Substitutions in an antibody Fv modelled against an EsaB/YukD family protein

Target, a Lachnospiraceae EsaB/YukD family protein or one domain of it: MILTDIYIPSVDEVFDFELDEHAQIKQIIKEIIEMIAKRTKSVSIGHEEDFLLYNMSKKTALREDTTLSLCGVVNGDRLMLI

Starting Fv: VH: QVQLQESGPGLVKPSETLSLTCTVSGGQSIHDYFAEGWIRQPPGKGLEWIGSIYESGNTYYNPSLKSRVTISVDTSKNQFSLKMNSMTAADTAVYYCARHFQIEVLYEGGSLWIFVIYWGQGTLVTVSS VL: QSALTQPPSVSGAPGQRVAISCTGSSANIGAGNPVHWYQQLPRTAPKLLIYGIYKRLSGVPDRFSGSQSGTSASLVITGLQPEDEADYFCQSNDSNILGLVFGTGTKVTVL

Computed backbone of the complex, before any changes:
């Protein structure tokens, strides 16, 4: 498990997450989208294929078909869901 | 919620220096994830990027304006500034401060995403004798 | 010269479809840099509408859609509404100026 802040421009909010670094990033994006929809009591902001997870701390985009650990994401990294 | 507010004189005499300040409030401080910049719009016309200052401290300016523009930041006041020397009537415009991202997507053949997420309300600057 | 080219105006009746083209060069759109779109209502600042070619901000109706191919991009508004009457600007990154390049702007008129 790693702790990250995720900024989501489409809703203009920062969310704190404890993420499984061995989970597929595509699945992590899907879970974030579902959590946002529940928390805002609104229609989903989109599907996982419409978004990219970007590591702001390392200034690099994360491929959806790999894991956080394989991309070198560590505790305290700042992410953006764009 | 982030807000940007321009301040400065609305009237500048020809050949003088324009000095504008943008105050950032209601959210994340300057240089947290963003670049800060200035964009102008002559009345009834389009948008022109003036320049930006990034988290690294690097500045980038529109080549057509670079010789007379300086952008700086004061993190203690959550402000950034524009100075533009040698103003002429052609510089009459609404001046916007702006906050934007720069994202490099290198693994997919390389593309650079730069887009403005926050705009100030704009301030009209008239250059007149 | 370093601006992206847009038609000066397009118009449609309520409920119709309008399209706004945005044409660049190999230094910007043609380099694979995505186009972003801004809406500017009268006497207000522009606001981000779509980023990354097609990604709508929260609160933007799904009747707004974007696409990009080659050196060009397009913003389409279906089901045109009176509140859509505004100026629309495209924008991308330009390798020659090492920064932002905006389109010439398109006024959308609802008849």
């Amino acid at each position: 498990m790693i702790l990250t802040d995720i900024y989501i421009p489409s809703v203009d909010e920062v969310f704190d997450f404890e993420l499984d670094e061995h989970a597929q990033i595509k699945q992590i994006i899907k879970e974030i989208i579902e959590m946002i929809a529940k928390r805002t009591k609104s229609v989903s902001i989109g599907h996982e294929e419409d978004f990219l997870l970007y590591n702001m701390s390392k200034k690099t985009a994360l491929r959806e078909d790999t894991t956080l650990s394989l991309c070198g994401v560590v505790n305290g990294d700042r992410l953006m869901l764009i | 919620q982030v807000q940007l507010q321009e301040s400065g004189p609305g009237l500048v005499k020809p050949s003088e220096t324009l000095s504008l300040t943008c105050t950032v409030s209601g959210g994340q401080s300057i240089h947290d994830y963003f670049a800060e910049g200035w964009i102008r719009q002559p009345p009834g016309k389009g948008l022109e990027w003036i320049g930006s200052i990034y988290e690294s401290g690097n500045t980038y300016y529109n080549p057509s304006l670079k010789s007379r523009v300086t952008i700086s930041v004061d993190t203690s006041k959550n402000q950034f500034s524009l100075k533009m020397n040698s103003m002429t009537a052609a510089d009459t415009a609404v001046y916007y401060c702006a906050r934007h991202f720069q994202i490099e997507v290198l693994y997919e053949g390389g593309s650079l995403w730069i887009f403005v997420i926050y705009w100030g309300q704009g301030t009209l600057v008239t250059v007149s004798s | 010269q370093s601006a992206l080219t847009q038609p000066p105006s397009v118009s449609g009746a309520p409920g119709q479809r309008v399209a706004i083209s945005c044409t660049g060069s190999s230094a910007n759109i043609g380099a694979g840099n995505p186009v972003h779109w801004y809406q500017q209502l009268p006497r207000t600042a522009p606001k981000l509408l779509i980023y990354g070619i097609y990604k709508r901000l929260s609160g933007v109706p799904d009747r707004f859609s974007g696409s990009q191919s080659g050196t060009s991009a397009s913003l389409v508004i279906t089901g045109l509404q009176p509140e859509d009457e505004a100026d629309y600007f495209c924008q991308s990154n330009d390798s020659n100026i090492l920064g932002l390049v905006f389109g010439t702007g398109t006024k959308v008129t609802v008849l």

The site lay largely on the target's strands and adjoining loops. Initially, VH CDR-H3 covered P9, Y54, A61 to R63, M80 and I82, CDR-H1 reached Y7, M56 and R78, and VL Y51 met I82. All structures and outcomes here were computed, and none was measured in an experiment.

Numbering is sequential along each chain. Binder residues are marked VH or VL, and unmarked residues are the target's. Each candidate was built from and compared with the reference, the best design up to that point.

VH F101Y was assessed, and the predicted verdict was a loss. The phenylalanine had rested against M80, whereas the variant could not be placed reliably. An added hydroxyl may have been costly to bury there.

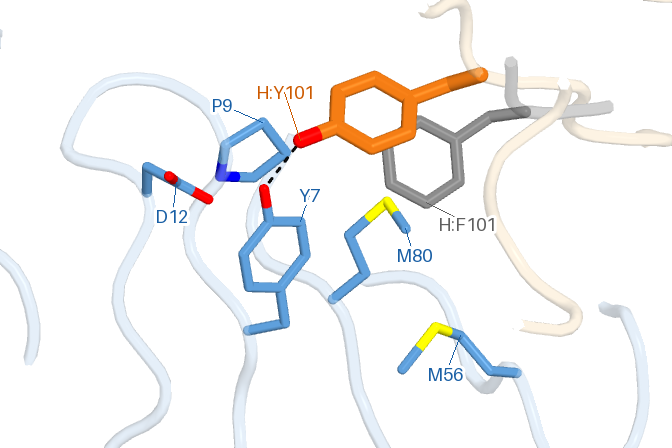
VH F101Y near target Y7, P9 and M80, with the old side chain gray, the new one orange and target residues blue. In every panel, a dashed line is a polar contact in that particular model; the text goes by what most predictions agree on, which may be fewer bonds.

With VH I103F, VH Y118Q and VL Y51Q, predicted affinity decreased. VH I103 had packed against Y54 and I82, VH Y118 had grazed Y7, and VL Y51 had held I82 by packing and a backbone hydrogen bond. No dependable pose emerged, and no single substitution could be blamed.

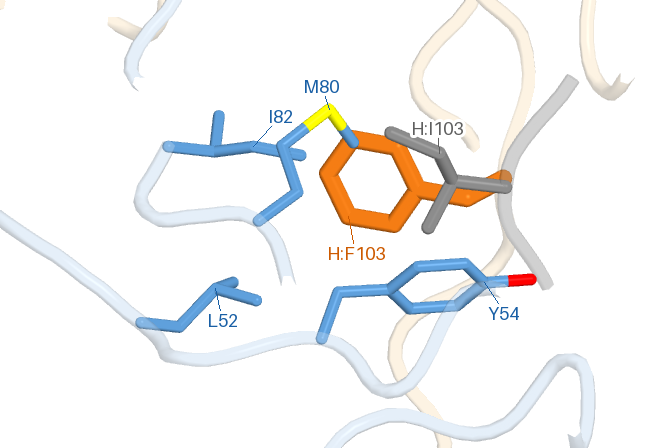
VH I103F with target L52, Y54, M80 and I82.

The binder with VH E104D, VH Y118K and VL Y51V was expected to bind about as avidly as the reference, which was retained. VH position 104 stayed loosely beside Y54, the lysine made no lasting contact, and the valine only brushed I82. New packing of VH V2 on D12 and VH Q28 on V14 may have compensated.

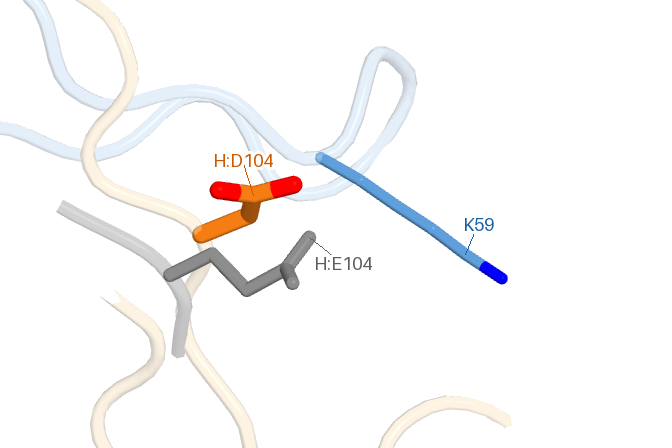
VH E104D with target K59.

Together, VH F101R, VH I103R and VH Y107E greatly reduced predicted affinity. The original side chains had covered M80, Y54, I82 and A61 to R63, and the variant had no reliable pose. Placing charges on this largely nonpolar surface probably carried a heavy desolvation cost.

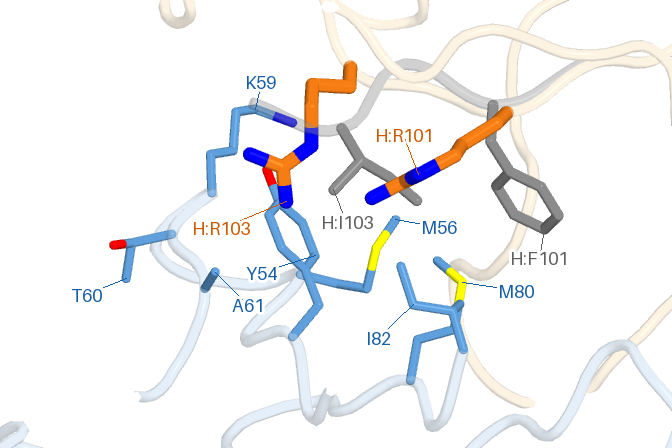
VH F101R and I103R, laid onto the earlier pose, with target Y54, M56, M80 and I82.

The combination of VH I103L, VH L106T and VL L57I was predicted to favor binding and became the reference. Leucine kept the packing on Y54 and I82, while the other positions made no steady contact before or after. VH H31 gained contact with M56, but the source of the improvement remained unclear.

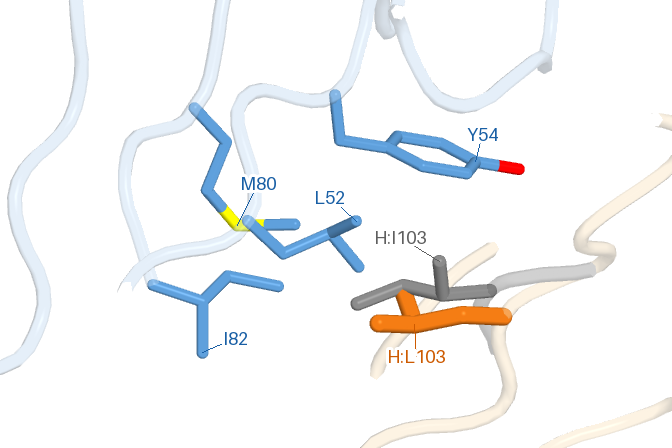
VH I103L with target L52, Y54, M80 and I82.

For VL R56F, the computed verdict was a loss. The arginine in CDR-L2 had engaged D50 through a salt bridge, packing and a backbone hydrogen bond. Phenylalanine merely skimmed S10, S44 and I45, suggesting that the charge pair mattered.

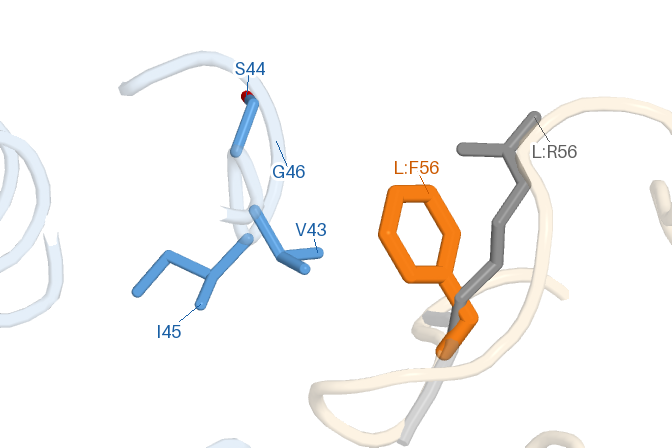
VL R56F, with the old binder laid onto the new pose, near target V43 to G46.

The VH Q28R variant's predicted affinity increased, and it became the reference. Glutamine had packed on Y7, whereas arginine lay loosely near D12, E13 and V14. Attraction to the acidic pair may have helped, although the contacts alone did not explain the gain.

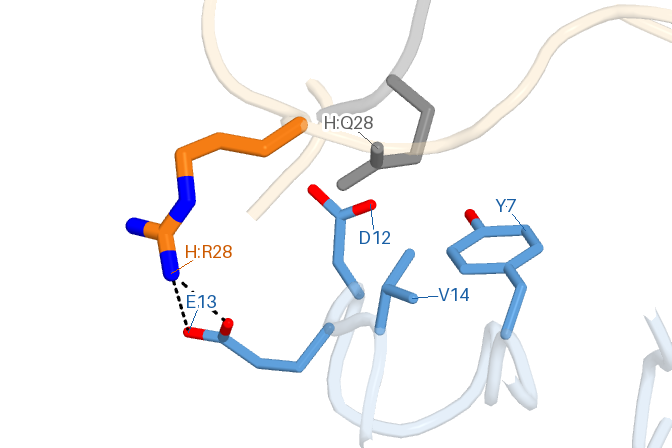
VH Q28R with target Y7, D12, E13 and V14.

The binder with VH D32G was expected to bind less avidly than the reference. The aspartate, paired with R78 in the starting design, by now had no steady partner, nor did glycine. Contacts from VH G27 to D12 and VH F101 to I82 disappeared, hinting at an indirect effect on CDR-H1.

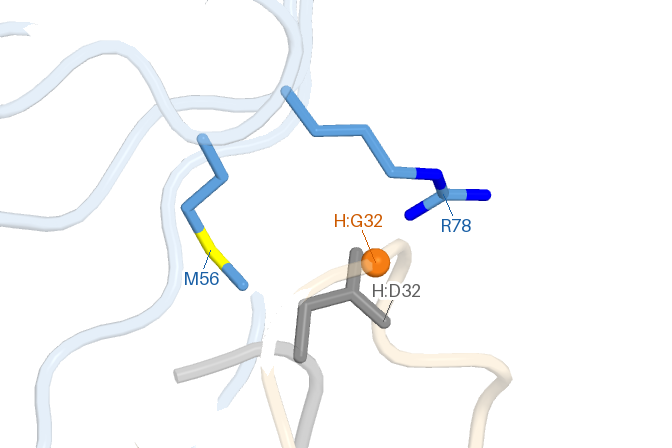
VH D32G with target M56 and R78.

The VH D32S substitution reduced predicted affinity. Serine also lacked a partner, and the pose shifted. The same contacts were lost, and VH F101 moved from P9 toward Y7. Both replacements suggested that aspartate supported the loop's shape or charge.

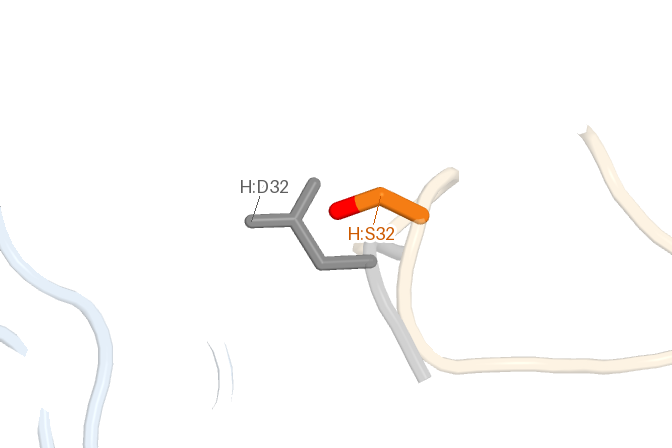
VH D32S, with the old binder laid onto the new pose and no target residue close enough to draw.

Combining VH R28V, VH Y33D and VH Y107D was unfavorable for modelled binding. Valine packed on Y7. VH D33 exchanged the tyrosine's contacts with Y54, M56 and K59 for a salt bridge to K59, and VH D107 paired with R63 but left A61. VH L103 also lost I82, so the new charge pairs apparently did not repay the lost packing.

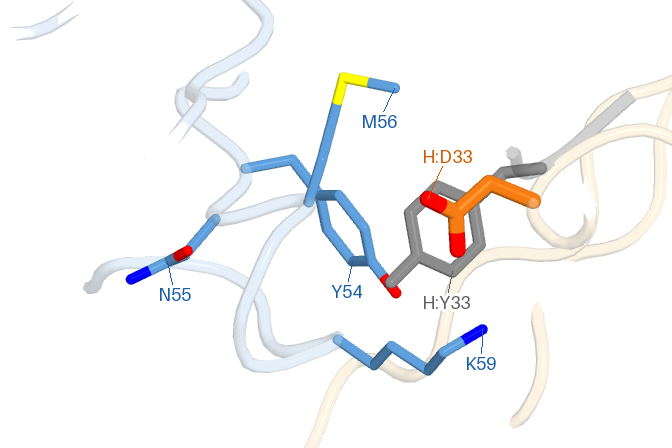
VH Y33D with target Y54, N55, M56 and K59.

VH L103P, VH T106G and VH Y107G together returned a predicted loss. Proline gave up I82 and barely reached Y54, while the glycines removed a hydrogen bond to T60 and packing on A61 and R63. These substitutions may also have altered the conformation of CDR-H3.

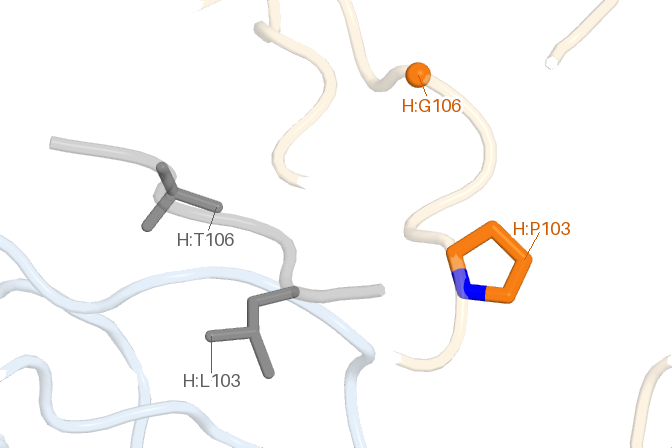
VH L103P and T106G, with the old binder laid onto the new pose and no target residue close enough to draw.

With VH F34L, VH E104D and VL Y51L, computed affinity decreased. VH L34 lost a faint contact with Y7, and VH D104 lacked the backbone hydrogen bonds to Y54 and A61. VL L51 still packed on I82 but had no hydroxyl for the backbones of D50 and I82. The missing hydrogen bonds were a plausible cause, although similar substitutions at VH 104 and VL 51 had been tolerated earlier.

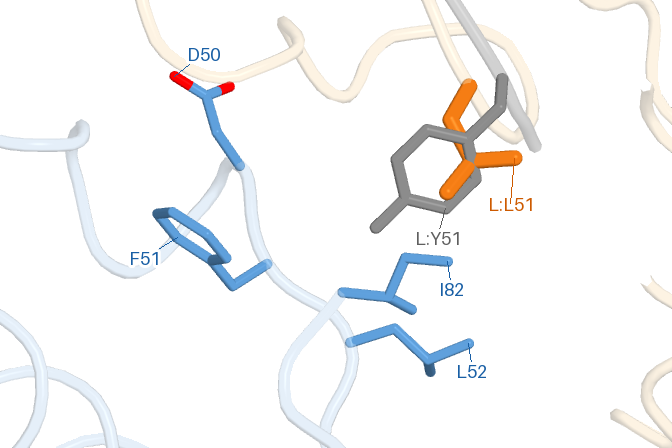
VL Y51L with target D50, F51, L52 and I82.

The binder with VH R28V, VH Y33D and VH I117Y was expected to bind more avidly and became the reference. Valine again met Y7, and aspartate paired with K59. Where isoleucine had lacked steady contact, VH Y117 packed on P9 and I82 and hydrogen-bonded to the S10 backbone. The first two substitutions had fared worse alongside VH Y107D, which pointed to the new tyrosine, the retained VH Y107, or both.

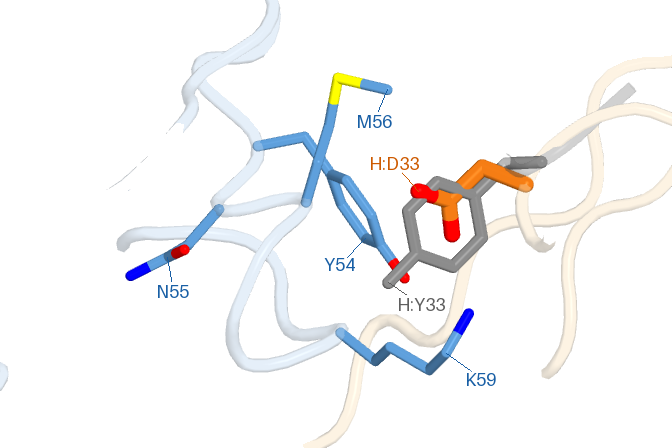
VH Y33D with target Y54, N55, M56 and K59.

The VH Y117I reversion lowered predicted affinity. Isoleucine kept none of the contacts with P9, S10 and I82, and neighboring VH Y118 lost its hydrogen bond to Y7. This isolated the tyrosine's contribution, probably owed to its longer reach and hydroxyl.

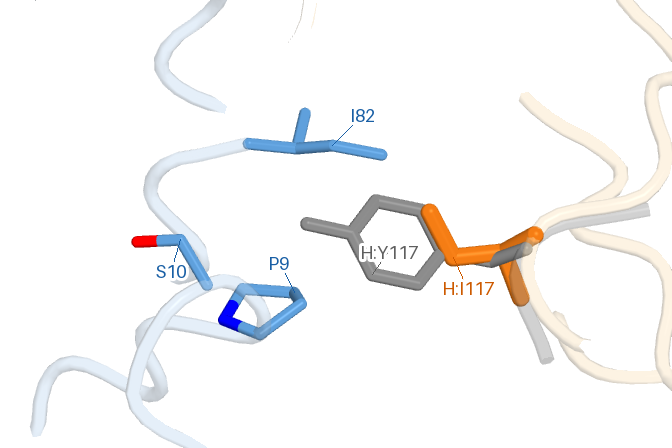
VH Y117I with target P9, S10 and I82.

The combination of VH G26A, VH F34M and VH L103I was neutral for predicted binding and was not adopted. Alanine still grazed D12, methionine maintained packing on Y7, and isoleucine covered Y54 and I82. VH D33 switched from K59 to Y54.

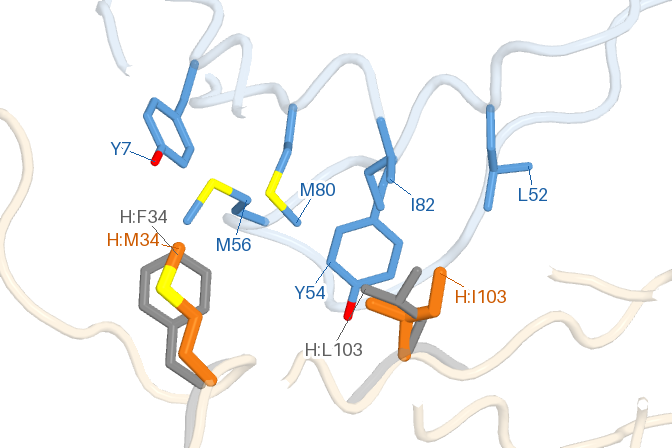
VH L103I and F34M with target Y7, Y54, M80 and I82.

For VH F34Y, the modelled verdict was neutral, leaving the reference unchanged. Tyrosine did not maintain the packing on Y7, suggesting that this contact was dispensable.

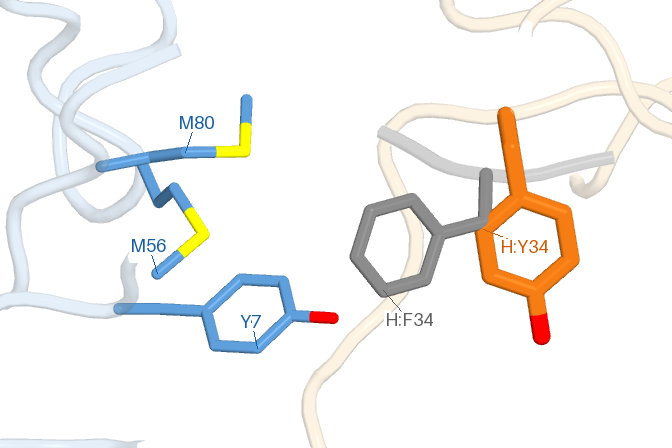
VH F34Y with target Y7, M56 and M80.

With VH F34I, VH L103I and VL R56P, predicted affinity decreased. VH I34 contacted M56 instead of Y7, and VH I103 kept Y54 and I82. Proline touched D50 but lost both the salt bridge and the backbone hydrogen bond. Given the earlier result at VL 56, it was the likeliest cause, though it was not tested alone.

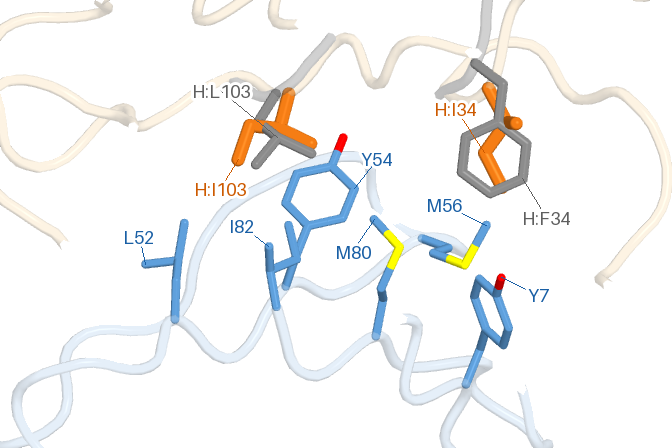
VH L103I and F34I with target Y7, Y54, M56 and I82.

The best design carried VH Q28V, Y33D, I103L, L106T and I117Y, together with VL L57I. It was predicted to bind far better than the starting Fv, with a confidently modelled interface.

Final Fv: VH: QVQLQESGPGLVKPSETLSLTCTVSGGVSIHDDFAEGWIRQPPGKGLEWIGSIYESGNTYYNPSLKSRVTISVDTSKNQFSLKMNSMTAADTAVYYCARHFQLEVTYEGGSLWIFVYYWGQGTLVTVSS VL: QSALTQPPSVSGAPGQRVAISCTGSSANIGAGNPVHWYQQLPRTAPKLLIYGIYKRISGVPDRFSGSQSGTSASLVITGLQPEDEADYFCQSNDSNILGLVFGTGTKVTVL

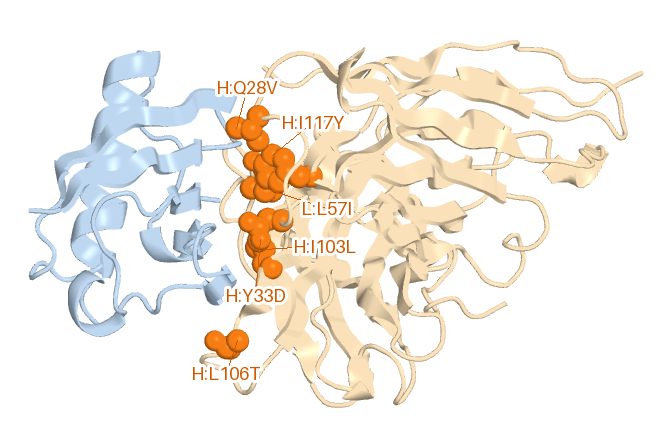
The final complex, with the target pale blue, the binder pale orange and side chains that differ from the start as orange spheres.

Overall, the predictions favored nonpolar coverage of P9, Y54, M80 and I82, with phenylalanine at VH 101, leucine or isoleucine at VH 103, and tyrosine at VH 117, which also reached the S10 backbone. Tyrosines at VH 107, over A61 to R63, and VL 51, beside I82, were retained, on less direct evidence. Around this core, the models favored arginine at VL 56 against D50 and aspartate at VH 32, which finally joined VH D33 in pairing with K59. VH 28 and 34 appeared more permissive. The predictions argued against a hydroxyl at VH 101, small neutral residues at VH 32, removal of the VL 56 charge, and combinations that put charged residues, glycine or proline in place of the packing side chains of CDR-H3.